Interviewer: The target is a tyrosine-type recombinase/integrase from Eubacteriales.

Target sequence: MRKFDSYLPYVPTQKEADIFISSFSDLKPKAMVSLMYSAGLRVGEVCHLRYCDIERKNMRIHIAHSKNRSDRYALLSQKALDILTQYWFEYDRPYHWLFPKQTDPSRPIDTFYIMRHMRAHEESLGWEHRITCHSFRHAFGTHLYENGTDLLTIKNLMGHKSLNSTLIYIHLASYQARNVLSPFDRIGGGSIE

Starting minibinder: MSKSDRKIKRRALKRLKKRYRAVLKILDDVQDNSGGKVDIEIIVALWHPLDILEPIINRIEDL

Folding the sequences together gives this model.
Amino acid sequence: MRKFDSYLPYVPTQKEADIFISSFSDLKPKAMVSLMYSAGLRVGEVCHLRYCDIERKNMRIHIAHSKNRSDRYALLSQKALDILTQYWFEYDRPYHWLFPKQTDPSRPIDTFYIMRHMRAHEESLGWEHRITCHSFRHAFGTHLYENGTDLLTIKNLMGHKSLNSTLIYIHLASYQARNVLSPFDRIGGGSIE
Amino acid sequence: MSKSDRKIKRRALKRLKKRYRAVLKILDDVQDNSGGKVDIEIIVALWHPLDILEPIINRIEDL
Repeated sequence: MRKFDSYLPYVPTQKEADIFISSFSDLKPKAMVSLMYSAGLRVGEVCHLRYCDIERKNMRIHIAHSKNRSDRYALLSQKALDILTQYWFEYDRPYHWLFPKQTDPSRPIDTFYIMRHMRAHEESLGWEHRITCHSFRHAFGTHLYENGTDLLTIKNLMGHKSLNSTLIYIHLASYQARNVLSPFDRIGGGSIE
Repeated sequence: MSKSDRKIKRRALKRLKKRYRAVLKILDDVQDNSGGKVDIEIIVALWHPLDILEPIINRIEDL
């Protein structure tokens, strides 16, 4: 059996993700990265989000499929919503593209906008240049897996058609087995530390 | 920077960004439309050029 020895992308830790996101001073890239991490969105999906895709009543984000009507719904984190709301008011309440291009608001922002801002932010933190615009989607999948979320749930949240696309997060994870509580030991409401 | 250097920079960035978008589209298509099983090593192989191109694009932008 061959061990997995292919290139593996860098995945920030949960602490690194928190520091990176919370220390952004500009709310626009802060909101974009928050969505990639909290909802596992592709950079292109974040760039093409519309105001109406944020469904606050159901706490979900609508992700439209560009060629097919096979849409998905992603998580809307309360922390991400709070950041997004601050961004929205700060940037004069964009109503069509949630992240419009600065020079032409009728168009969505380019993926290279966030690529530039993430690199500059990493530099300002004194970090090595390891984070890319895919790192936070990787972190979403990896951190969910590390925290006990099953791969089928992760697959559906990320829009993967094949479970094999999701298996990378097993290889990226530093999951440590915890004591598994037998259902018999849960009878009567007891719990074991 | 000279006007000639700005033109060279702009052309190089345009070409590199086009390649980046093309690889990203391939990766997204593989993940979205595999129809069944996709070898995880194919997914990883598509991530690698994206991670190479990103710092190159950023470095040229800074010139």

Designer: All structures and binding changes here are computed predictions, not measurements.

Interviewer: The first step edits the binder with Lys17→Trp, Val38→His and Glu61→Trp. Lys17 touches the target's Phe112, loop residue Val38 makes a backbone hydrogen bond to Asn164, and Glu61 meets Arg116. Is the binder improved?

Designer: It appears not; predicted binding worsens. No reliable pose emerges, so contacts can't explain why. The starting design remains our template, the best so far.

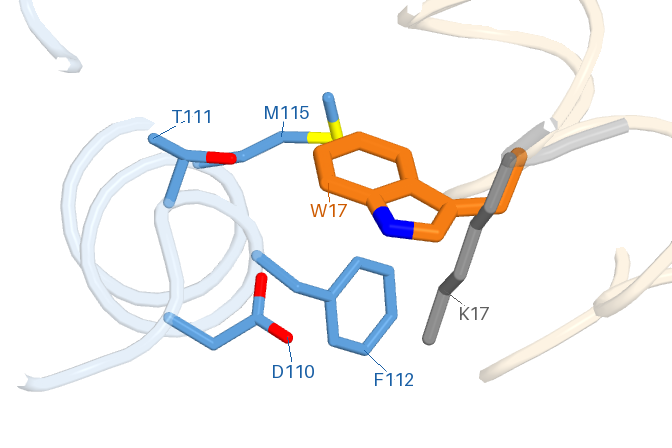
Binder edit Lys17→Trp near the target's Phe112 and Met115, with the old side chain gray, the new one orange and target residues blue. Only one of the repeated predictions is pictured each time, with dashes for its possible hydrogen bonds; the text counts only contacts that most of the models share.

Interviewer: Next, Asp32→Gln, Gly36→Asn and Asn58→Phe. Asp32 forms a salt bridge with the target's Arg42, Gly36's backbone bonds to Ser162, and Asn58 contacts Arg116 and Arg119. Is affinity enhanced?

Designer: No, predicted affinity is diminished, and the binder's placement is uncertain. Losing Asp32's charge may matter, but the edits can't be separated.

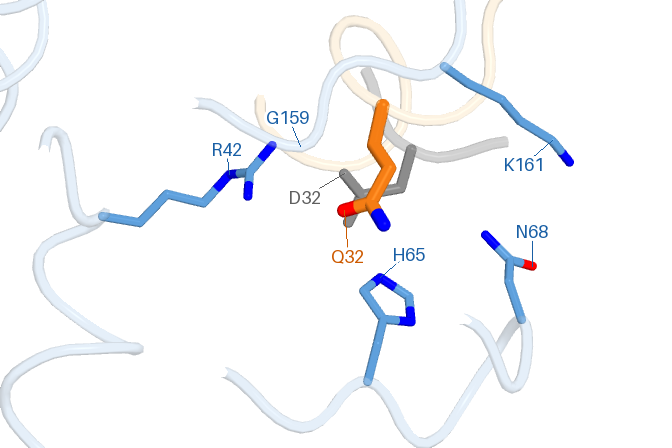
Asp32→Gln, with the target's Arg42 and Lys161.

Interviewer: Trp47, in the binder's second helix, rests against the target's His138 and Ile168. Does Trp47→Met hurt binding?

Designer: No, it's predicted to be essentially neutral. Methionine reaches the same residues, suggesting that a smaller hydrophobic side chain can cover this patch. The template keeps tryptophan.

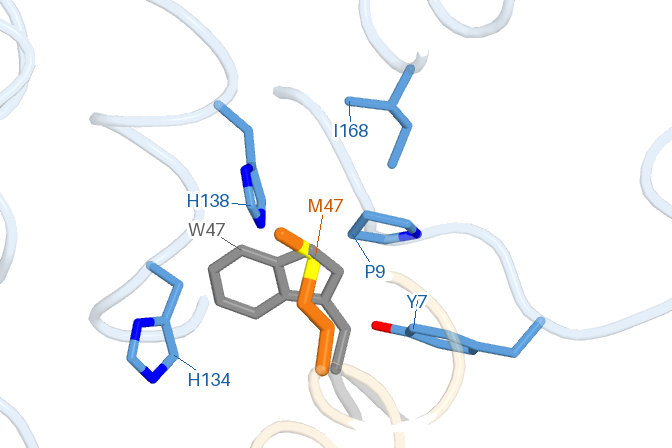
Trp47→Met, with the target's His138 and Ile168.

Interviewer: Gln31, in the first helix, shares a backbone hydrogen bond with the target's Lys161. Which way does Gln31→Glu push binding?

Designer: Upward, in the model. Glu31 forms salt bridges with Arg42 and Arg137 and lies against His160. Glutamate is nearly glutamine's shape, so its negative charge probably makes the difference between these arginines. It joins the template.

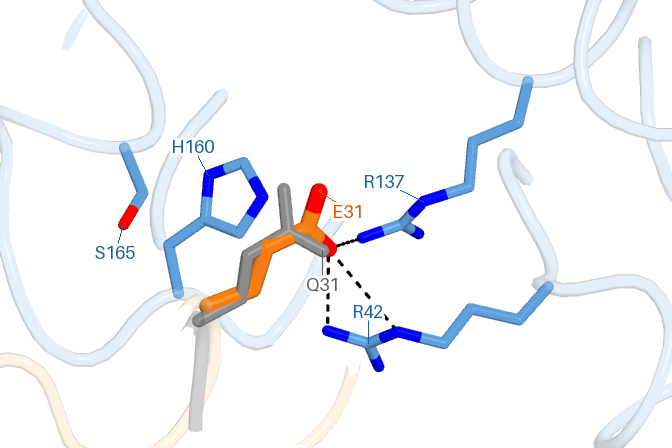
Gln31→Glu, with the target's Arg42, Arg137 and His160.

Interviewer: Now Ile40→Leu, Glu41→Arg and Glu54→Gln. Ile40 touches the target's Phe4, Leu167 and Ile168; Glu41 pairs with Arg2 and meets Phe4; Glu54 contacts Met115 and Thr132 and bonds to Cys133's backbone. Any improvement?

Designer: Apparently not; computed binding weakens. Leu40 keeps only Leu167, Gln54 only Met115, and Arg41 has no lasting partner. Reduced packing, the reversed charge near Arg2 and the lost hydrogen bond could each contribute.

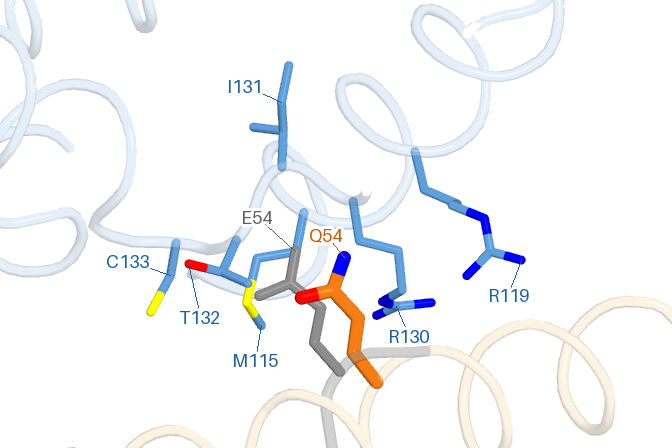
Glu54→Gln, with the target's Met115, Thr132 and Cys133.

Interviewer: Consider Asp32→Glu, Trp47→Met and Asn58→Glu. In this template, Asp32 pairs with the target's Arg42, Trp47 touches Pro9, His138, Ile168 and Leu172, and Asn58 meets Met115, Arg116 and Arg119. Does affinity rise?

Designer: No, it's predicted to fall. Glu32 switches to Arg69 and bonds to Lys161's backbone, Met47 lacks the Ile168 and Leu172 contacts, and Glu58 leaves Met115. Methionine alone was tolerated earlier, but it covers less here, so any of these edits might be responsible.

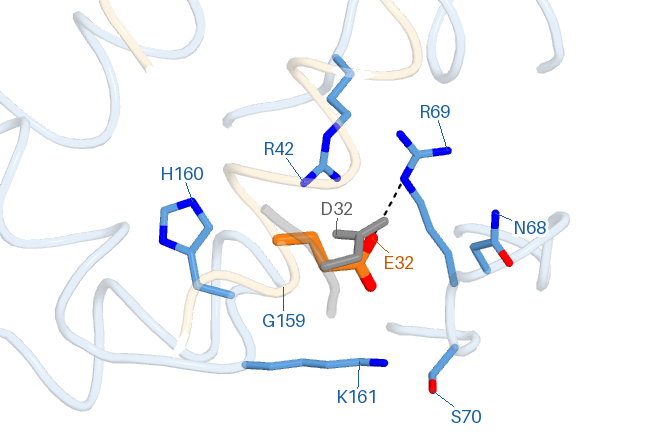
Asp32→Glu, with the target's Arg42, Arg69 and Lys161.

Interviewer: Asp28 and Asp32 both form salt bridges with the target's Arg42, while Asn33 grazes Arg69 and Lys161. Do Asp28→Glu, Asp32→Ser and Asn33→Tyr hurt?

Designer: Yes, modelled binding suffers. Glu28 touches Arg42 without a salt bridge, Ser32 hydrogen-bonds to Arg69, and Tyr33 only skims the surface. Weaker charge pairing around Arg42 is a plausible cause.

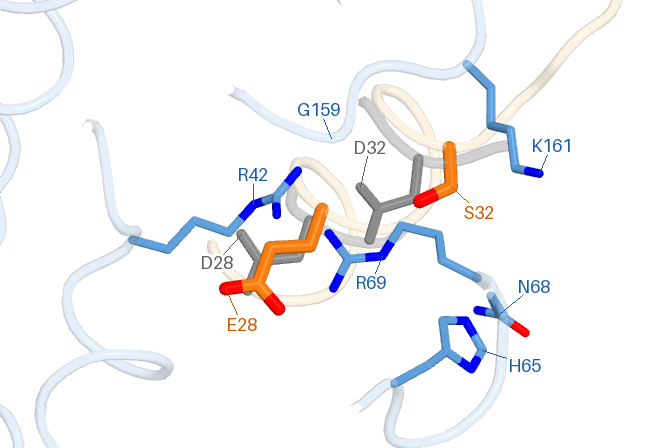
Asp32→Ser and Asp28→Glu, with the target's Arg42 and Arg69.

Interviewer: Tyr20 sits against the target's Phe112 and Met115, Val38's backbone bonds to Asn164, and Asp62 pairs with Arg116. Where do Tyr20→Phe, Val38→Leu and Asp62→Tyr take binding?

Designer: Sharply downward, by prediction. A hydroxyl and a charge disappear together, but without a dependable pose the cause stays open.

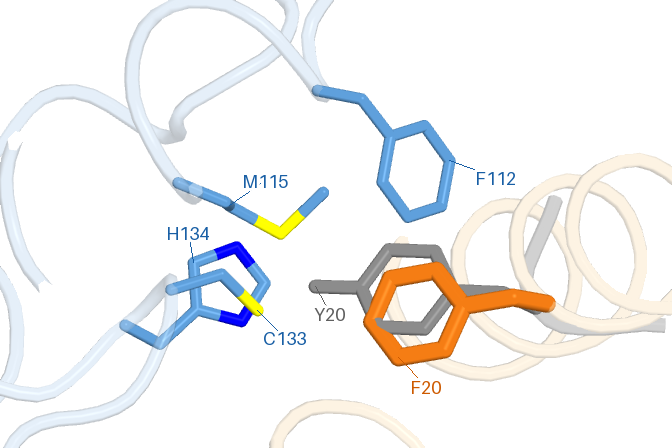
Tyr20→Phe, with the target's Phe112, Met115 and His134.

Interviewer: Next come Arg21→Leu, Trp47→Tyr and Leu50→Ala. Arg21 pairs with the target's Asp110 and touches Phe112, Trp47 spans Pro9, His138, Ile168 and Leu172, and Leu50 meets His134. Is the binder improved?

Designer: It appears so in the model. Leu21 gives up the salt bridge but keeps Phe112, a natural hydrophobic partner. Tyr47 trades Leu172 for His134, which Ala50 now only brushes. Shrinking residue 50 may make room for the tyrosine, though no edit is isolated. All three enter the template.

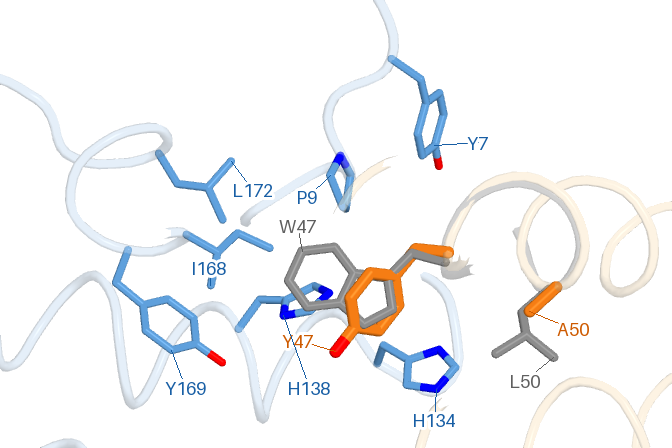
Trp47→Tyr and Leu50→Ala, with the target's Pro9, His134, His138 and Ile168.

Interviewer: Glu31 now pairs with the target's Arg42 and Arg137, hydrogen-bonds to His160 and has a backbone bond to Ser165. Does Glu31→Gln enhance affinity?

Designer: No, predicted affinity is greatly diminished. Gln31 holds only Ser165. Together with the earlier gain from the opposite edit, this strongly suggests that the site wants a negative charge.

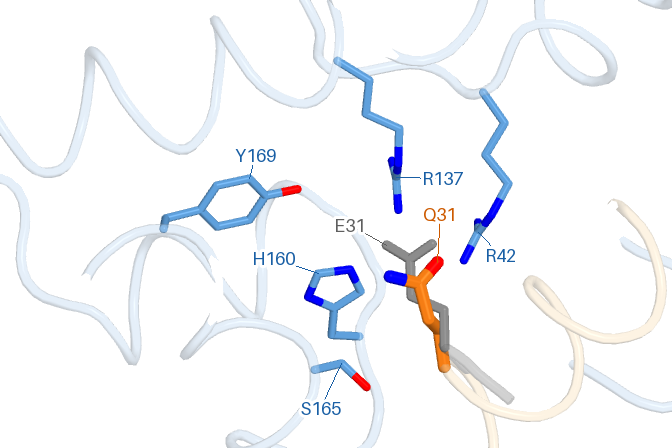
Glu31→Gln, with the target's Arg42, Arg137, His160 and Ser165.

Interviewer: Asp51, midway along the second helix, hydrogen-bonds to the target's Tyr7 and Thr132. Does Asp51→Ile hurt?

Designer: Yes, computed binding suffers badly. Ile51 touches only Pro9. Its hydrocarbon side chain cannot accept hydrogen bonds from those hydroxyl-bearing residues, which likely explains the loss.

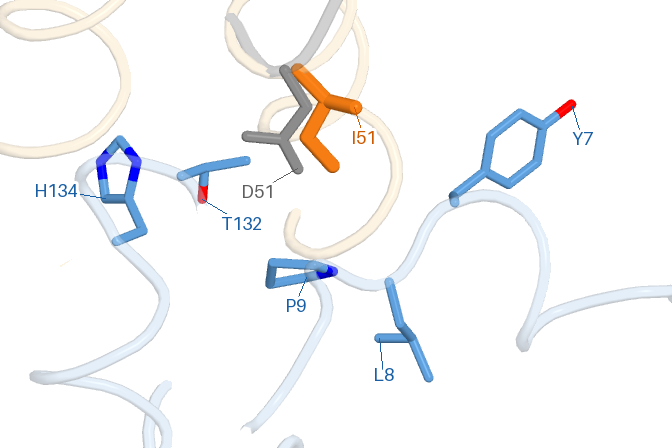
Asp51→Ile, with the target's Tyr7, Pro9 and Thr132.

Interviewer: Lys17 and Tyr20 flank the target's Phe112, Tyr20 also meets Met115, and His48 touches Tyr7. Which way do Lys17→Tyr, Tyr20→Leu and His48→Phe move binding?

Designer: Far downward in the prediction, with no trustworthy pose to interpret. Both variants replacing Tyr20 fare very poorly, though each carries other edits.

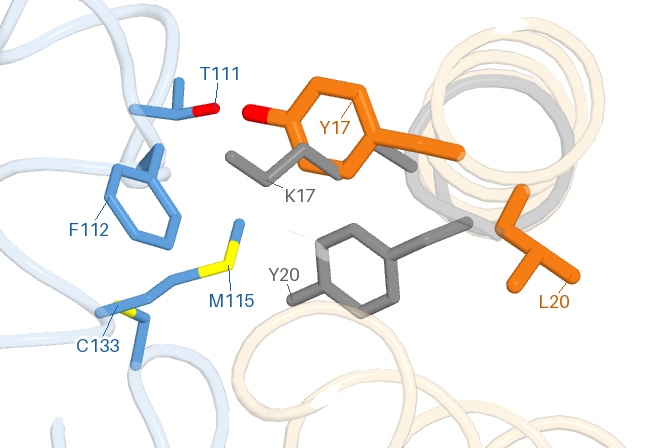
Tyr20→Leu and Lys17→Tyr, with the target's Phe112 and Met115.

Interviewer: What about Asp51→Gln, Ile57→Ala and Glu61→Gln? Asp51 bonds to the target's Tyr7 and Thr132, Ile57 contacts Phe112 and Met115, and Glu61 meets Arg116. Is that an improvement?

Designer: It appears not; predicted binding worsens greatly, and the pose is unresolved. This fits a preference for aspartate at 51, but trimming Ile57 or neutralizing Glu61 could also be costly.

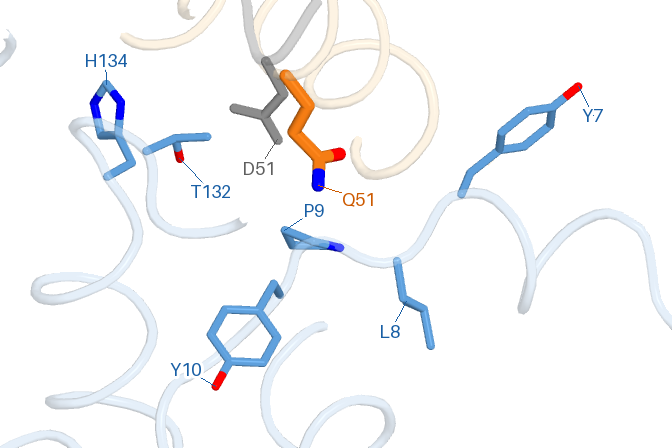
Asp51→Gln, with the target's Tyr7 and Thr132.

Interviewer: Now Lys17→Arg, Pro55→Glu and Asn58→Leu. Lys17 touches the target's Phe112, Pro55 has no consistent partner, and Asn58 meets Met115 and Arg119. Is affinity enhanced?

Designer: Yes, predicted affinity is enhanced. Glu55 forms a salt bridge with Arg119, and Leu58 nestles against Met115, Arg116 and Arg119. Arg17 keeps Phe112, though near the like-charged Arg116. Glu61 takes over Asp62's salt bridge to Arg116, while Asp51 loses its Thr132 hydrogen bond. The new charge pairing, hydrophobic packing and removal of a proline from the helix may all help. The three edits carry forward together.

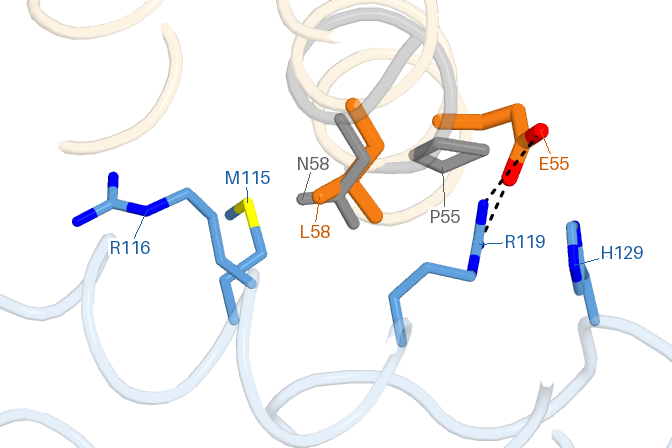
Asn58→Leu and Pro55→Glu, with the target's Met115, Arg116 and Arg119.

Interviewer: Asp28 still forms a salt bridge with the target's Arg42. Does Asp28→Asn hurt?

Designer: No, it's essentially neutral in the model. Asn28 hydrogen-bonds to Arg42 instead, which seems sufficient, perhaps because Glu31 and Asp32 supply charge nearby. The template keeps aspartate.

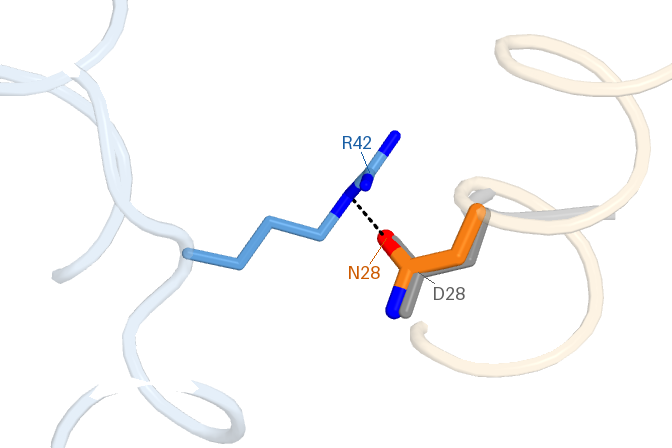
Asp28→Asn, with the target's Arg42.

Interviewer: Take Ser4→Gly and Arg15→Val, at first-helix positions without stable target contacts, plus Asp28→Asn beside Arg42. In which direction does binding go?

Designer: Nowhere; predicted binding stays put. Asn28 again bonds to Arg42, and Gly4 and Val15 remain out of contact, which probably explains their tolerance. The template is unchanged.

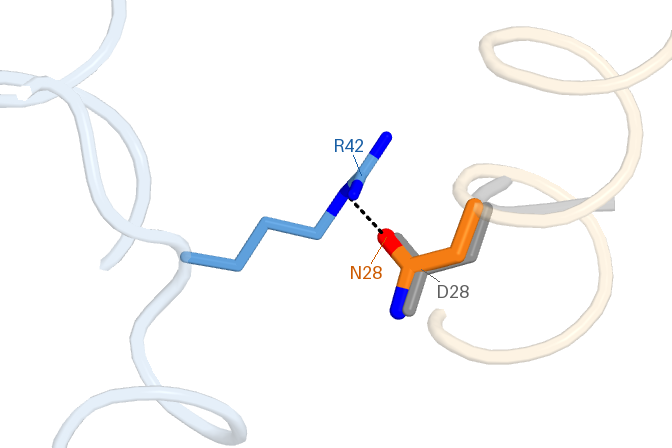
Asp28→Asn in the combined variant, with the target's Arg42.

Interviewer: Which design is best overall?

Designer: The template carrying Lys17→Arg, Arg21→Leu, Gln31→Glu, Trp47→Tyr, Leu50→Ala, Pro55→Glu and Asn58→Leu. It is predicted to bind far better than the start, with a confidently modelled interface.

Final sequence: MSKSDRKIKRRALKRLRKRYLAVLKILDDVEDNSGGKVDIEIIVALYHPADILEEIILRIEDL

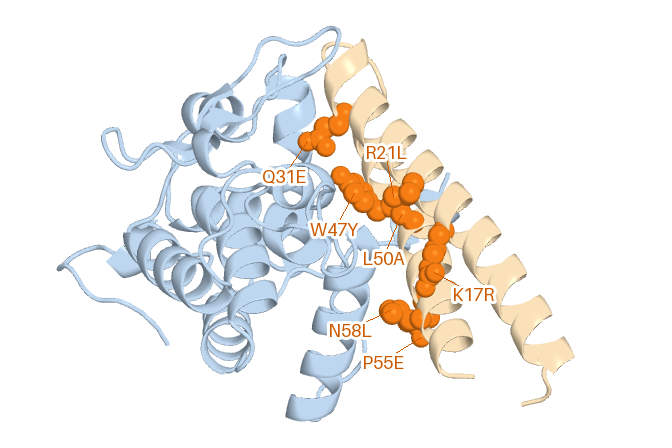
The whole final complex, with the target pale blue, the binder pale orange and side chains that differ from the start as orange spheres.

Interviewer: What does this target want from a binder?

Designer: The predictions most clearly favor glutamate at binder position 31, between the target's Arg42 and Arg137, and aspartate at 51, beside Tyr7 and Thr132. Position 28 accepts aspartate or asparagine, and 47 accommodates aromatic or hydrophobic side chains against His138 and Ile168.

Less certainly, because the evidence comes from combined edits, they favor Tyr47 with a small residue at 50, Tyr20 and Leu21 against Phe112, Ile40 against Leu167 and Ile168, and Leu58 against Met115. They also favor acids at 32, 54, 55 and 61, facing Arg42, Cys133's backbone, Arg119 and Arg116 respectively.

The predictions argue against neutralizing Glu31 or making position 51 hydrophobic and, more tentatively, against replacing Tyr20 or loosening the acidic cluster around Arg42.